# A helical minibinder against a lantibiotic dehydratase C-terminal domain

The binder covered a largely helical surface on its target, a lantibiotic dehydratase C-terminal domain-containing protein from Bacillales. Aromatic and aliphatic side chains made up much of that surface, with glutamates and a histidine among them.

Target sequence: MWRSYHIYTSNRKMFLQILDNLQNEYYNSKFFFVQYVDPIGFHFRLRVQSVEQQNIELKINEYFGNIRILKKVYDPEYTLFMDSLPIYEEYSVELTKFLVSYRDIPPHSYIEDIIKMLLEHFRCNN

Starting binder, 67 residues: SRLERALSVLIEIGDRVRAQTSDPEERLELFKEQARAAYPEGPDAEMVEALLKIKEIADRLDQARRQ

Predicted structure:
Amino acid sequence: MWRSYHIYTSNRKMFLQILDNLQNEYYNSKFFFVQYVDPIGFHFRLRVQSVEQQNIELKINEYFGNIRILKKVYDPEYTLFMDSLPIYEEYSVELTKFLVSYRDIPPHSYIEDIIKMLLEHFRCNN
Amino acid sequence: SRLERALSVLIEIGDRVRAQTSDPEERLELFKEQARAAYPEGPDAEMVEALLKIKEIADRLDQARRQ
Repeated sequence: MWRSYHIYTSNRKMFLQILDNLQNEYYNSKFFFVQYVDPIGFHFRLRVQSVEQQNIELKINEYFGNIRILKKVYDPEYTLFMDSLPIYEEYSVELTKFLVSYRDIPPHSYIEDIIKMLLEHFRCNN
Repeated sequence: SRLERALSVLIEIGDRVRAQTSDPEERLELFKEQARAAYPEGPDAEMVEALLKIKEIADRLDQARRQ
């Protein structure tokens, strides 16, 4: 079961560093995030799937300190994904691991360009 | 720019690797080896491996959404 935490900060570097700590401390747990804006403000929606959910929630509150955090129902675009939702979640988890690992390298659009180039060069694997 | 040059080098390496073998696993290993040697300040082998894994899952997602 996934839980969603809306974390109201614009400090992406701090957010990714905390997420790195969580991933290392809870290496059997799954994490991904998305970015949104609502009337309260810009926030990261951190999604967590874990058997240690209560401990992770305590750590999230500890790490973010006085930053506003709202606990929300996990609300994926279920009608868009349907049976492919688990694959979307798997993609999102791996993408999050990548973004955390390379948080000090500017992750502009060039990463997608590199993926496209690698795809074009290795597509003829048959 | 540095990005454009790095992409250019990676494209040339990919073309060479595709010419050397048709085995996809060997292509990946040769690409990793040659990219690291030619551009040590660019994407390392771990980064390339992570990007390819993400692309594989993205392809599965696209296929599943299309049925």

The binder's third helix lay along the target from Ile87 to Tyr102, while its first helix met the target's Tyr110, Ile114, Met117 and His121. All structures and binding effects here were computed, so they are plausible estimates and not measurements. Each step was compared with the baseline, the best design up to that point.

## The third helix and its surroundings

In the first step, the binder with isoleucine in place of Leu3 and tyrosine in place of Ile54 was predicted to underperform the baseline. Leu3 had rested against the target's Tyr110, and Ile54 had sat among its Tyr91, Glu94, Leu95 and Phe98. The variant could not be placed reliably on the target. A tyrosine ring may have been too bulky for that site, but the two replacements could not be judged separately.

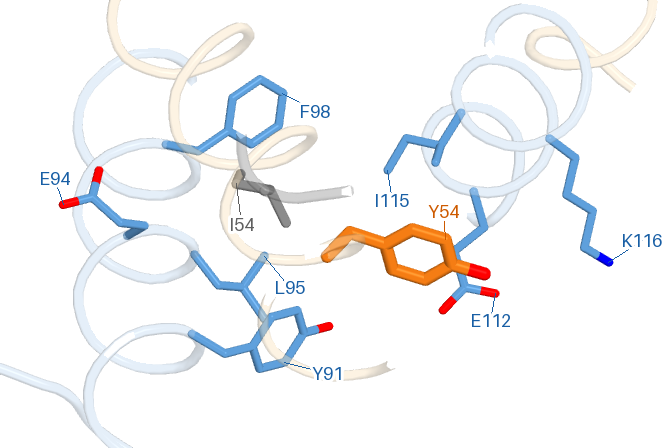
Tyrosine (orange) in place of Ile54 (gray), overlaid on the earlier pose, with target residues in blue, including Tyr91, Glu94, Leu95 and Phe98. The close-ups each come from a single predicted structure, whose polar contacts are dashed; a bond that most other predictions lack is treated as absent in the text.

Glutamate in place of Pro24, together with arginine in place of Lys55, hindered predicted binding. Pro24, in the second helix, had only grazed the target's Asn125, and Lys55 had no persistent partner. The variant's position was uncertain, and those sparse contacts did not explain the setback.

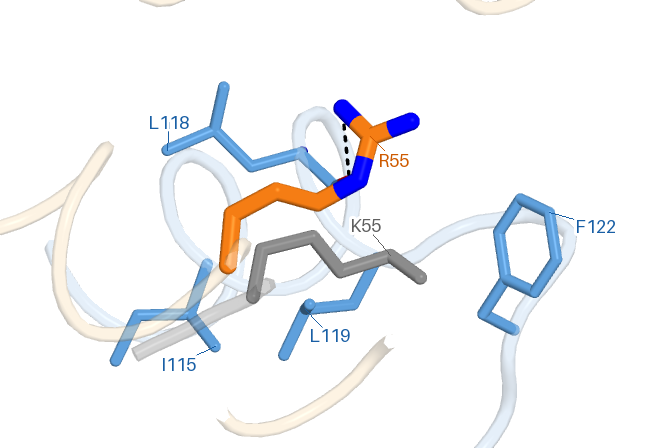
Arginine in place of Lys55, with the target's Ile115, Leu118, Leu119 and Phe122.

Introducing valine in place of Ile54 was expected to lower binding. Valine keeps isoleucine's branched, nonpolar character and is just one carbon smaller, yet no dependable binding arrangement emerged. I would infer that the binder needed isoleucine's full reach into the site bounded by the target's Tyr91, Leu95 and Phe98.

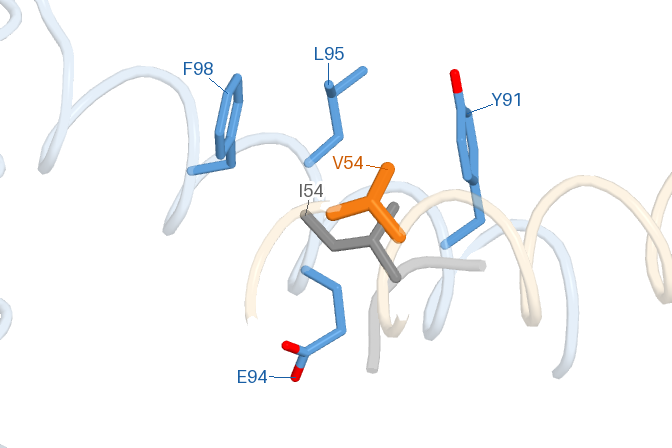
Valine in place of Ile54, with the target's Tyr91, Glu94, Leu95 and Phe98.

Phenylalanine in place of Leu3 made for an essentially unchanged binder in the prediction. The binder shifted, and the new ring found no lasting partner where leucine had met the target's Tyr110. That contact near the start of the first helix seemed dispensable, and the baseline kept its leucine.

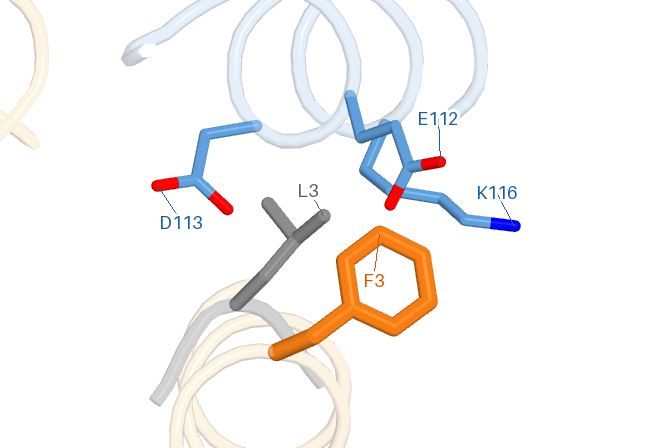
Phenylalanine in place of Leu3, with the old binder overlaid on the new pose near the target's Glu112, Asp113 and Lys116.

The binder with asparagine in place of Lys53 and arginine in place of Lys55 was computed to fall short of the baseline. Lys53 had lain against the target's Glu94 and formed a salt bridge with it, which a short, neutral asparagine cannot do. The complex became poorly defined. Losing the charge pair was a plausible cause, but Arg55 had now appeared in two weaker variants and could have contributed.

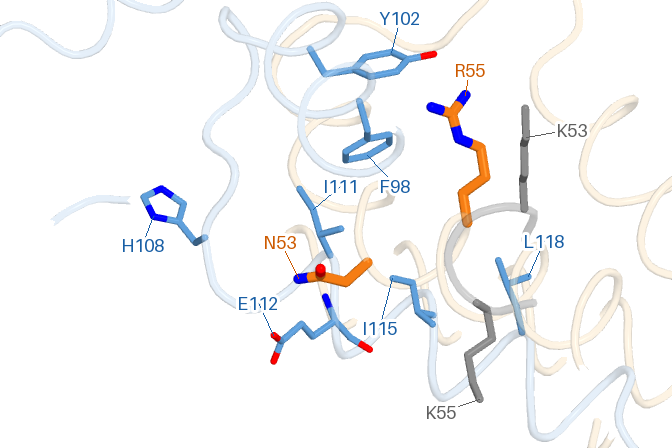
Asparagine and arginine in place of Lys53 and Lys55, overlaid on the earlier pose, with target residues including Phe98, Ile111, Ile115 and Leu118.

Valine in place of Ala50 was predicted to hinder binding. The alanine had just brushed the target's Phe98, and with valine the binder found no clear resting place. The extra methyl groups may have crowded the ring, and valine also suits a helix less well than alanine does.

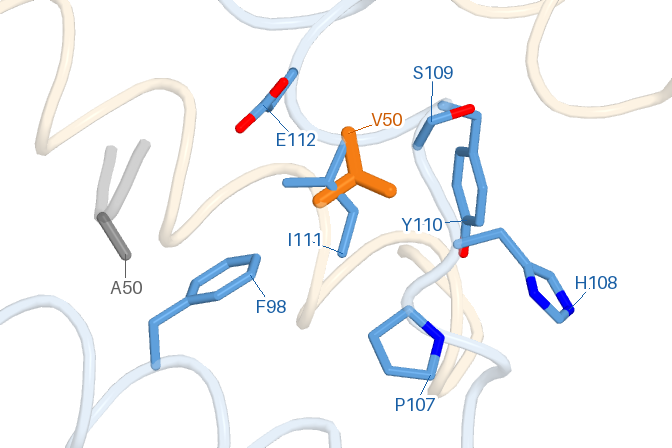
Valine in place of Ala50, overlaid on the earlier pose, with target residues including Phe98, Tyr110 and Ile111.

Introducing lysine in place of Ile54 lowered modelled binding. The fit against the target's Tyr91, Leu95 and Phe98 gave way to an uncertain placement, even with Glu94 nearby as a possible charge partner. Burying a charge among those nonpolar groups would be costly. Taken with the valine and, more tentatively, the tyrosine, this suggested a site selective for both size and hydrophobicity.

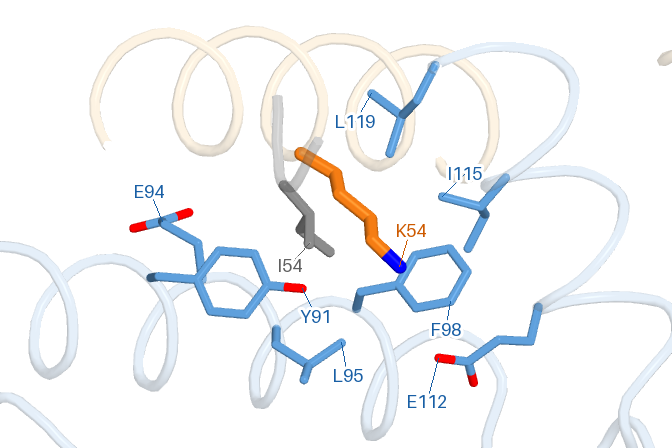
Lysine in place of Ile54, with target residues including Tyr91, Glu94, Leu95 and Phe98.

Threonine in place of Ile57 made for a worse predicted binder. One helical turn beyond Ile54, this isoleucine had covered the target's Tyr91 and lain against Glu90 and Glu94, whose side chains have nonpolar stems. Threonine retains the branch but is smaller and carries a hydroxyl. It probably covered that patch less well, though the complex was too ill defined to show it.

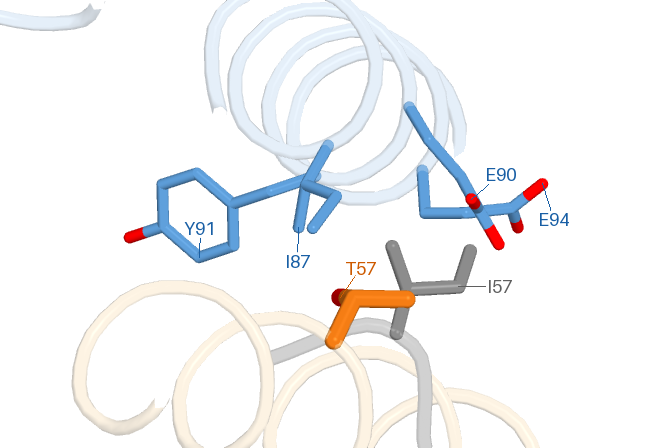
Threonine in place of Ile57, with the target's Ile87, Glu90, Tyr91 and Glu94.

The binder with methionine in place of Leu51 was expected to bind less well than the baseline. Leucine had leaned on the target's Phe98, and the variant had no trustworthy docked position. Both side chains are hydrophobic, so the difference may have lain in leucine's compact fork compared with methionine's flexible chain.

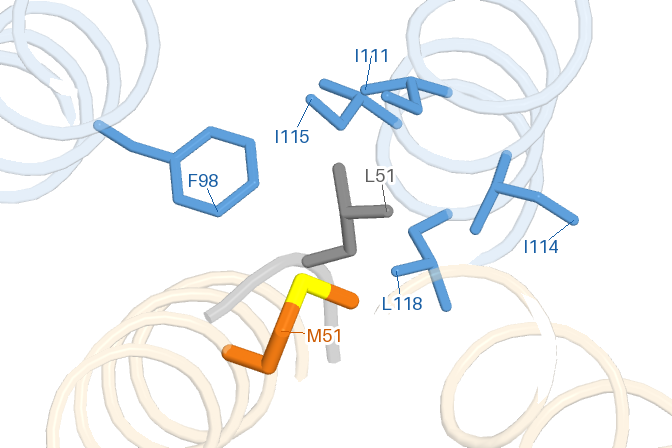
Methionine in place of Leu51, with the target's Phe98, Ile111, Ile114, Ile115 and Leu118.

## The first helix at the target's Met117 and Leu118

Tyrosine in place of Leu10 helped predicted binding. Leucine had made only glancing contact with the target's Met117, whereas tyrosine settled against Leu118. The longer, broader side chain apparently reached nonpolar surface that leucine had left unused. Tyr10 was carried forward in the new baseline.

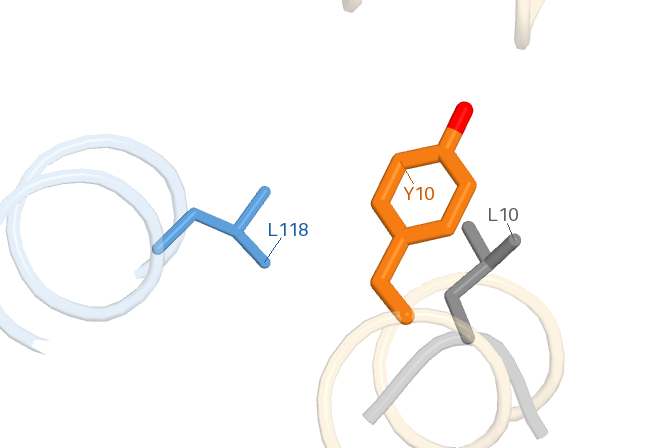
Tyrosine in place of Leu10, with the old binder overlaid on the new pose beside the target's Leu118.

## Along the target's Glu90 to Tyr102

Introducing leucine in place of Ile57 was computed to lower binding. Leucine still met the target's Glu90, Tyr91 and Glu94, but the binder moved. Its Leu51 gained contact with the target's Leu118, while its Arg60 lost the salt bridge to Glu90. Simply moving the side chain's branch point seemed enough to disturb the seating of the helix.

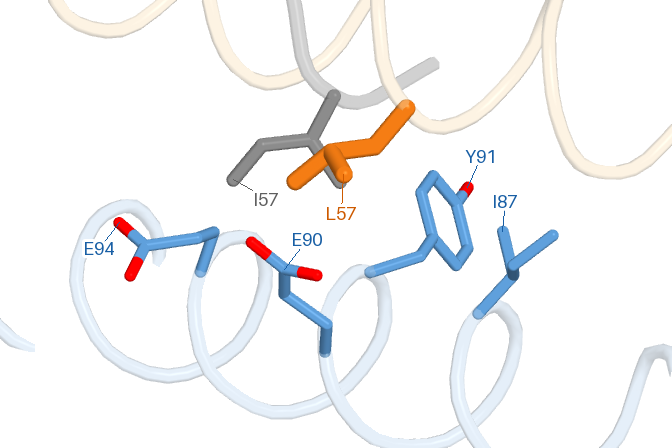
Leucine in place of Ile57, with the target's Ile87, Glu90, Tyr91 and Glu94.

Leucine in place of Met47 made for a weaker binder in the model. Both residues, near the start of the third helix, lay against the target's Phe98 and Tyr102, but the backbone hydrogen bond to Tyr102 disappeared with leucine. Methionine's unbranched chain may have let the backbone approach at the distance and angle that bond required.

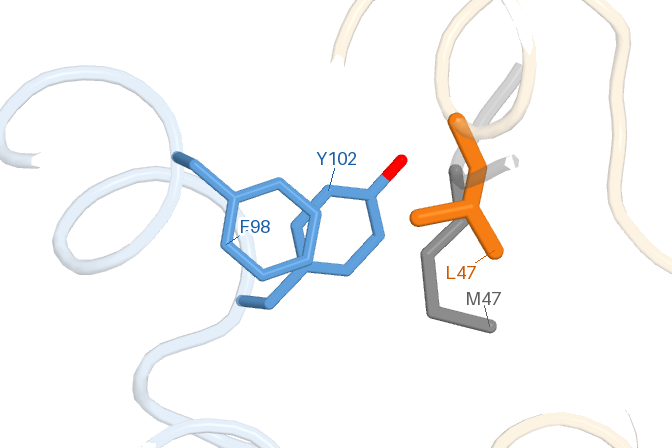
Leucine in place of Met47, with the target's Phe98 and Tyr102.

The binder with lysine in place of Ile57 was predicted to underperform the baseline by a wide margin. The target's Glu90 and Glu94 might have looked inviting for a positive charge, but no convincing complex formed. With threonine and leucine also falling short, the likeliest reading was that this position depended on isoleucine's particular nonpolar shape against Tyr91.

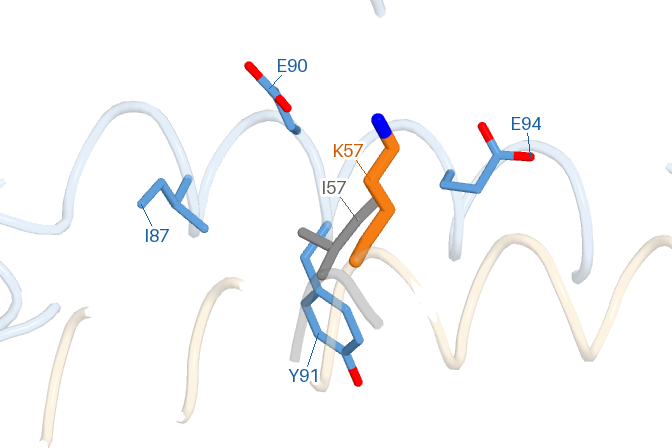
Lysine in place of Ile57, with the target's Ile87, Glu90, Tyr91 and Glu94.

## The second helix and the far end of the third

Methionine in place of Phe31 was roughly neutral for predicted binding. In the baseline this second-helix ring had touched the target's Phe122, whereas methionine held no regular contact with the target. The binder shifted and brought its Pro43 against the target's Ile114, perhaps offsetting the loss. Phe31 was retained.

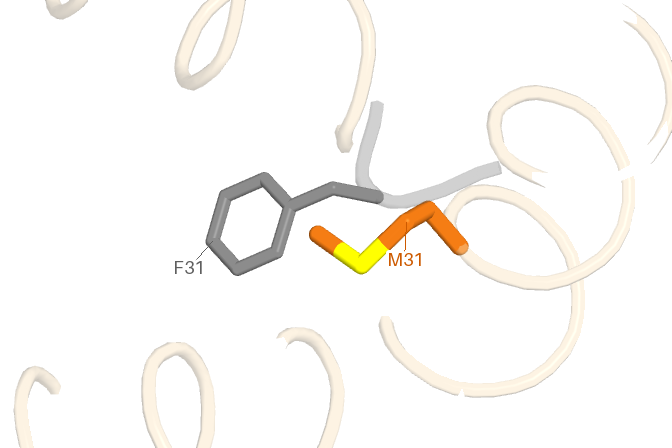
Methionine in place of Phe31, with the old binder overlaid on the new pose and no target residue close enough to draw.

Introducing serine in place of Arg60 sharply lowered expected binding. Arginine had formed a salt bridge with the target's Glu90, and serine has neither the charge nor the length to do so. The binder's placement became unreliable. The same bridge had gone missing with leucine at position 57, which supported the idea that it secured this end of the helix.

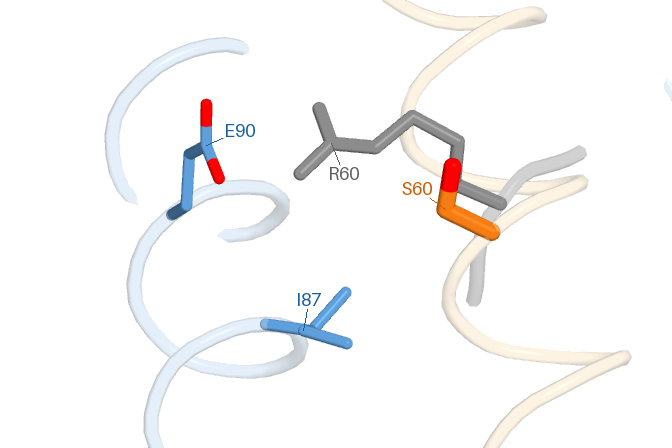
Serine in place of Arg60, with the target's Ile87 and Glu90.

Histidine in place of Asp59 made for a better predicted binder. Aspartate had no consistent target partner, and histidine only skimmed the target's His121, but the binder moved and its Leu61 gained contact with the target's Phe122. So faint a direct contact hardly explained the gain, which may have come from the repositioning or from removing a negative charge. His59 joined Tyr10 in the baseline.

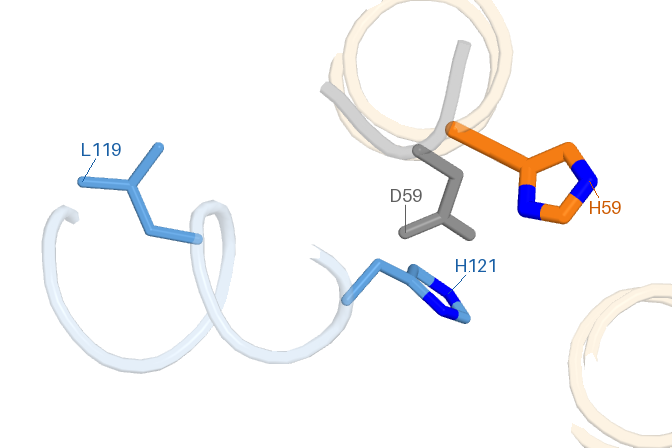
Histidine in place of Asp59, with the target's Leu119 and His121.

## Around the target's His121 and Phe122

The binder with aspartate in place of Glu25 and valine in place of Lys55 was predicted to far outbind the baseline. Neither acidic residue at position 25 engaged the target steadily. Lys55, unpartnered at the outset, had by now formed a salt bridge with the target's Glu120 and lay hydrogen-bonded against its His121. Valine exchanged these interactions for nonpolar contact with Phe122.

The binder shifted again. Its Asp15 regained a hydrogen bond to the target's His121, Arg27 bonded to the backbone of that histidine, and Pro24 met the target's Arg123. Meanwhile Leu3 left the target's Tyr110, Tyr10 left Met117, and Arg18 lost a salt bridge to Glu120. A compact hydrophobic residue beside Phe122 was an attractive explanation, compatible with the poorer showing of both Arg55 variants. Position 55 was never changed alone, however, so the credit belonged to the pair, and both replacements were kept.

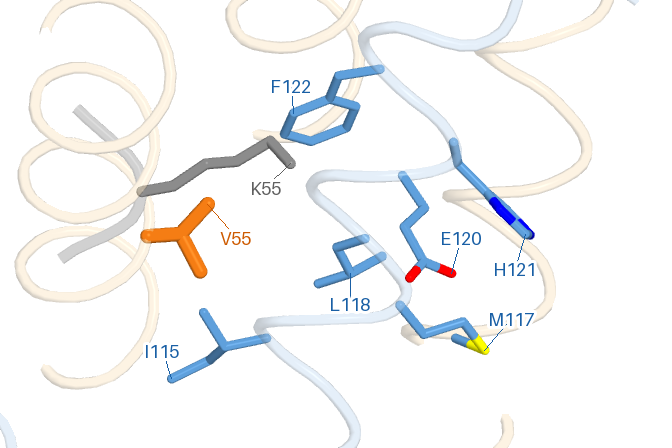
Valine in place of Lys55, with target residues including Leu118, Glu120, His121 and Phe122.

## What this surface asks of a binder

The best design overall carried Tyr10, Asp25, Val55 and His59. It was predicted to bind far better than the starting design, with a well-defined interface.

Final binder: SRLERALSVYIEIGDRVRAQTSDPDERLELFKEQARAAYPEGPDAEMVEALLKIVEIAHRLDQARRQ

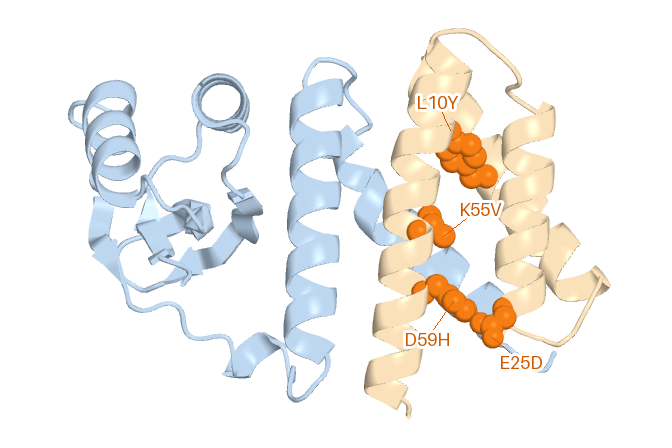
The final complex, with the target in pale blue, the binder in pale orange and the side chains that differ from the start as orange spheres.

The predictions favored a closely fitted nonpolar face on the binder's third helix. They preferred isoleucine at 54, among the target's Tyr91, Leu95 and Phe98, and again at 57, against Tyr91. Nearby they preferred a small alanine at 50, leucine at 51, and methionine at 47 with its backbone bond to the target's Tyr102. Positive charge suited the flank, where Arg60 paired with the target's Glu90 and, on less direct evidence, Lys53 with Glu94.

The target's His121 and Phe122 offered a second anchor. In the final model the binder's Val17, Pro24, Leu28, Phe31 and Val55 gathered around Phe122, while Asp15 and Arg27 supplied hydrogen bonds. Tyrosine at 10 and histidine at 59 were also favored, although neither remained a main contact in that model.

The changes to avoid, on these predictions, were lysine at 54 or 57, loss of the arginine at 60, and even conservative swaps along the fitted face of the third helix. Positions 3 and 31 each tolerated the hydrophobic replacement tested there alone, and the predicted gains all came from positions that began with little or no contact with the target.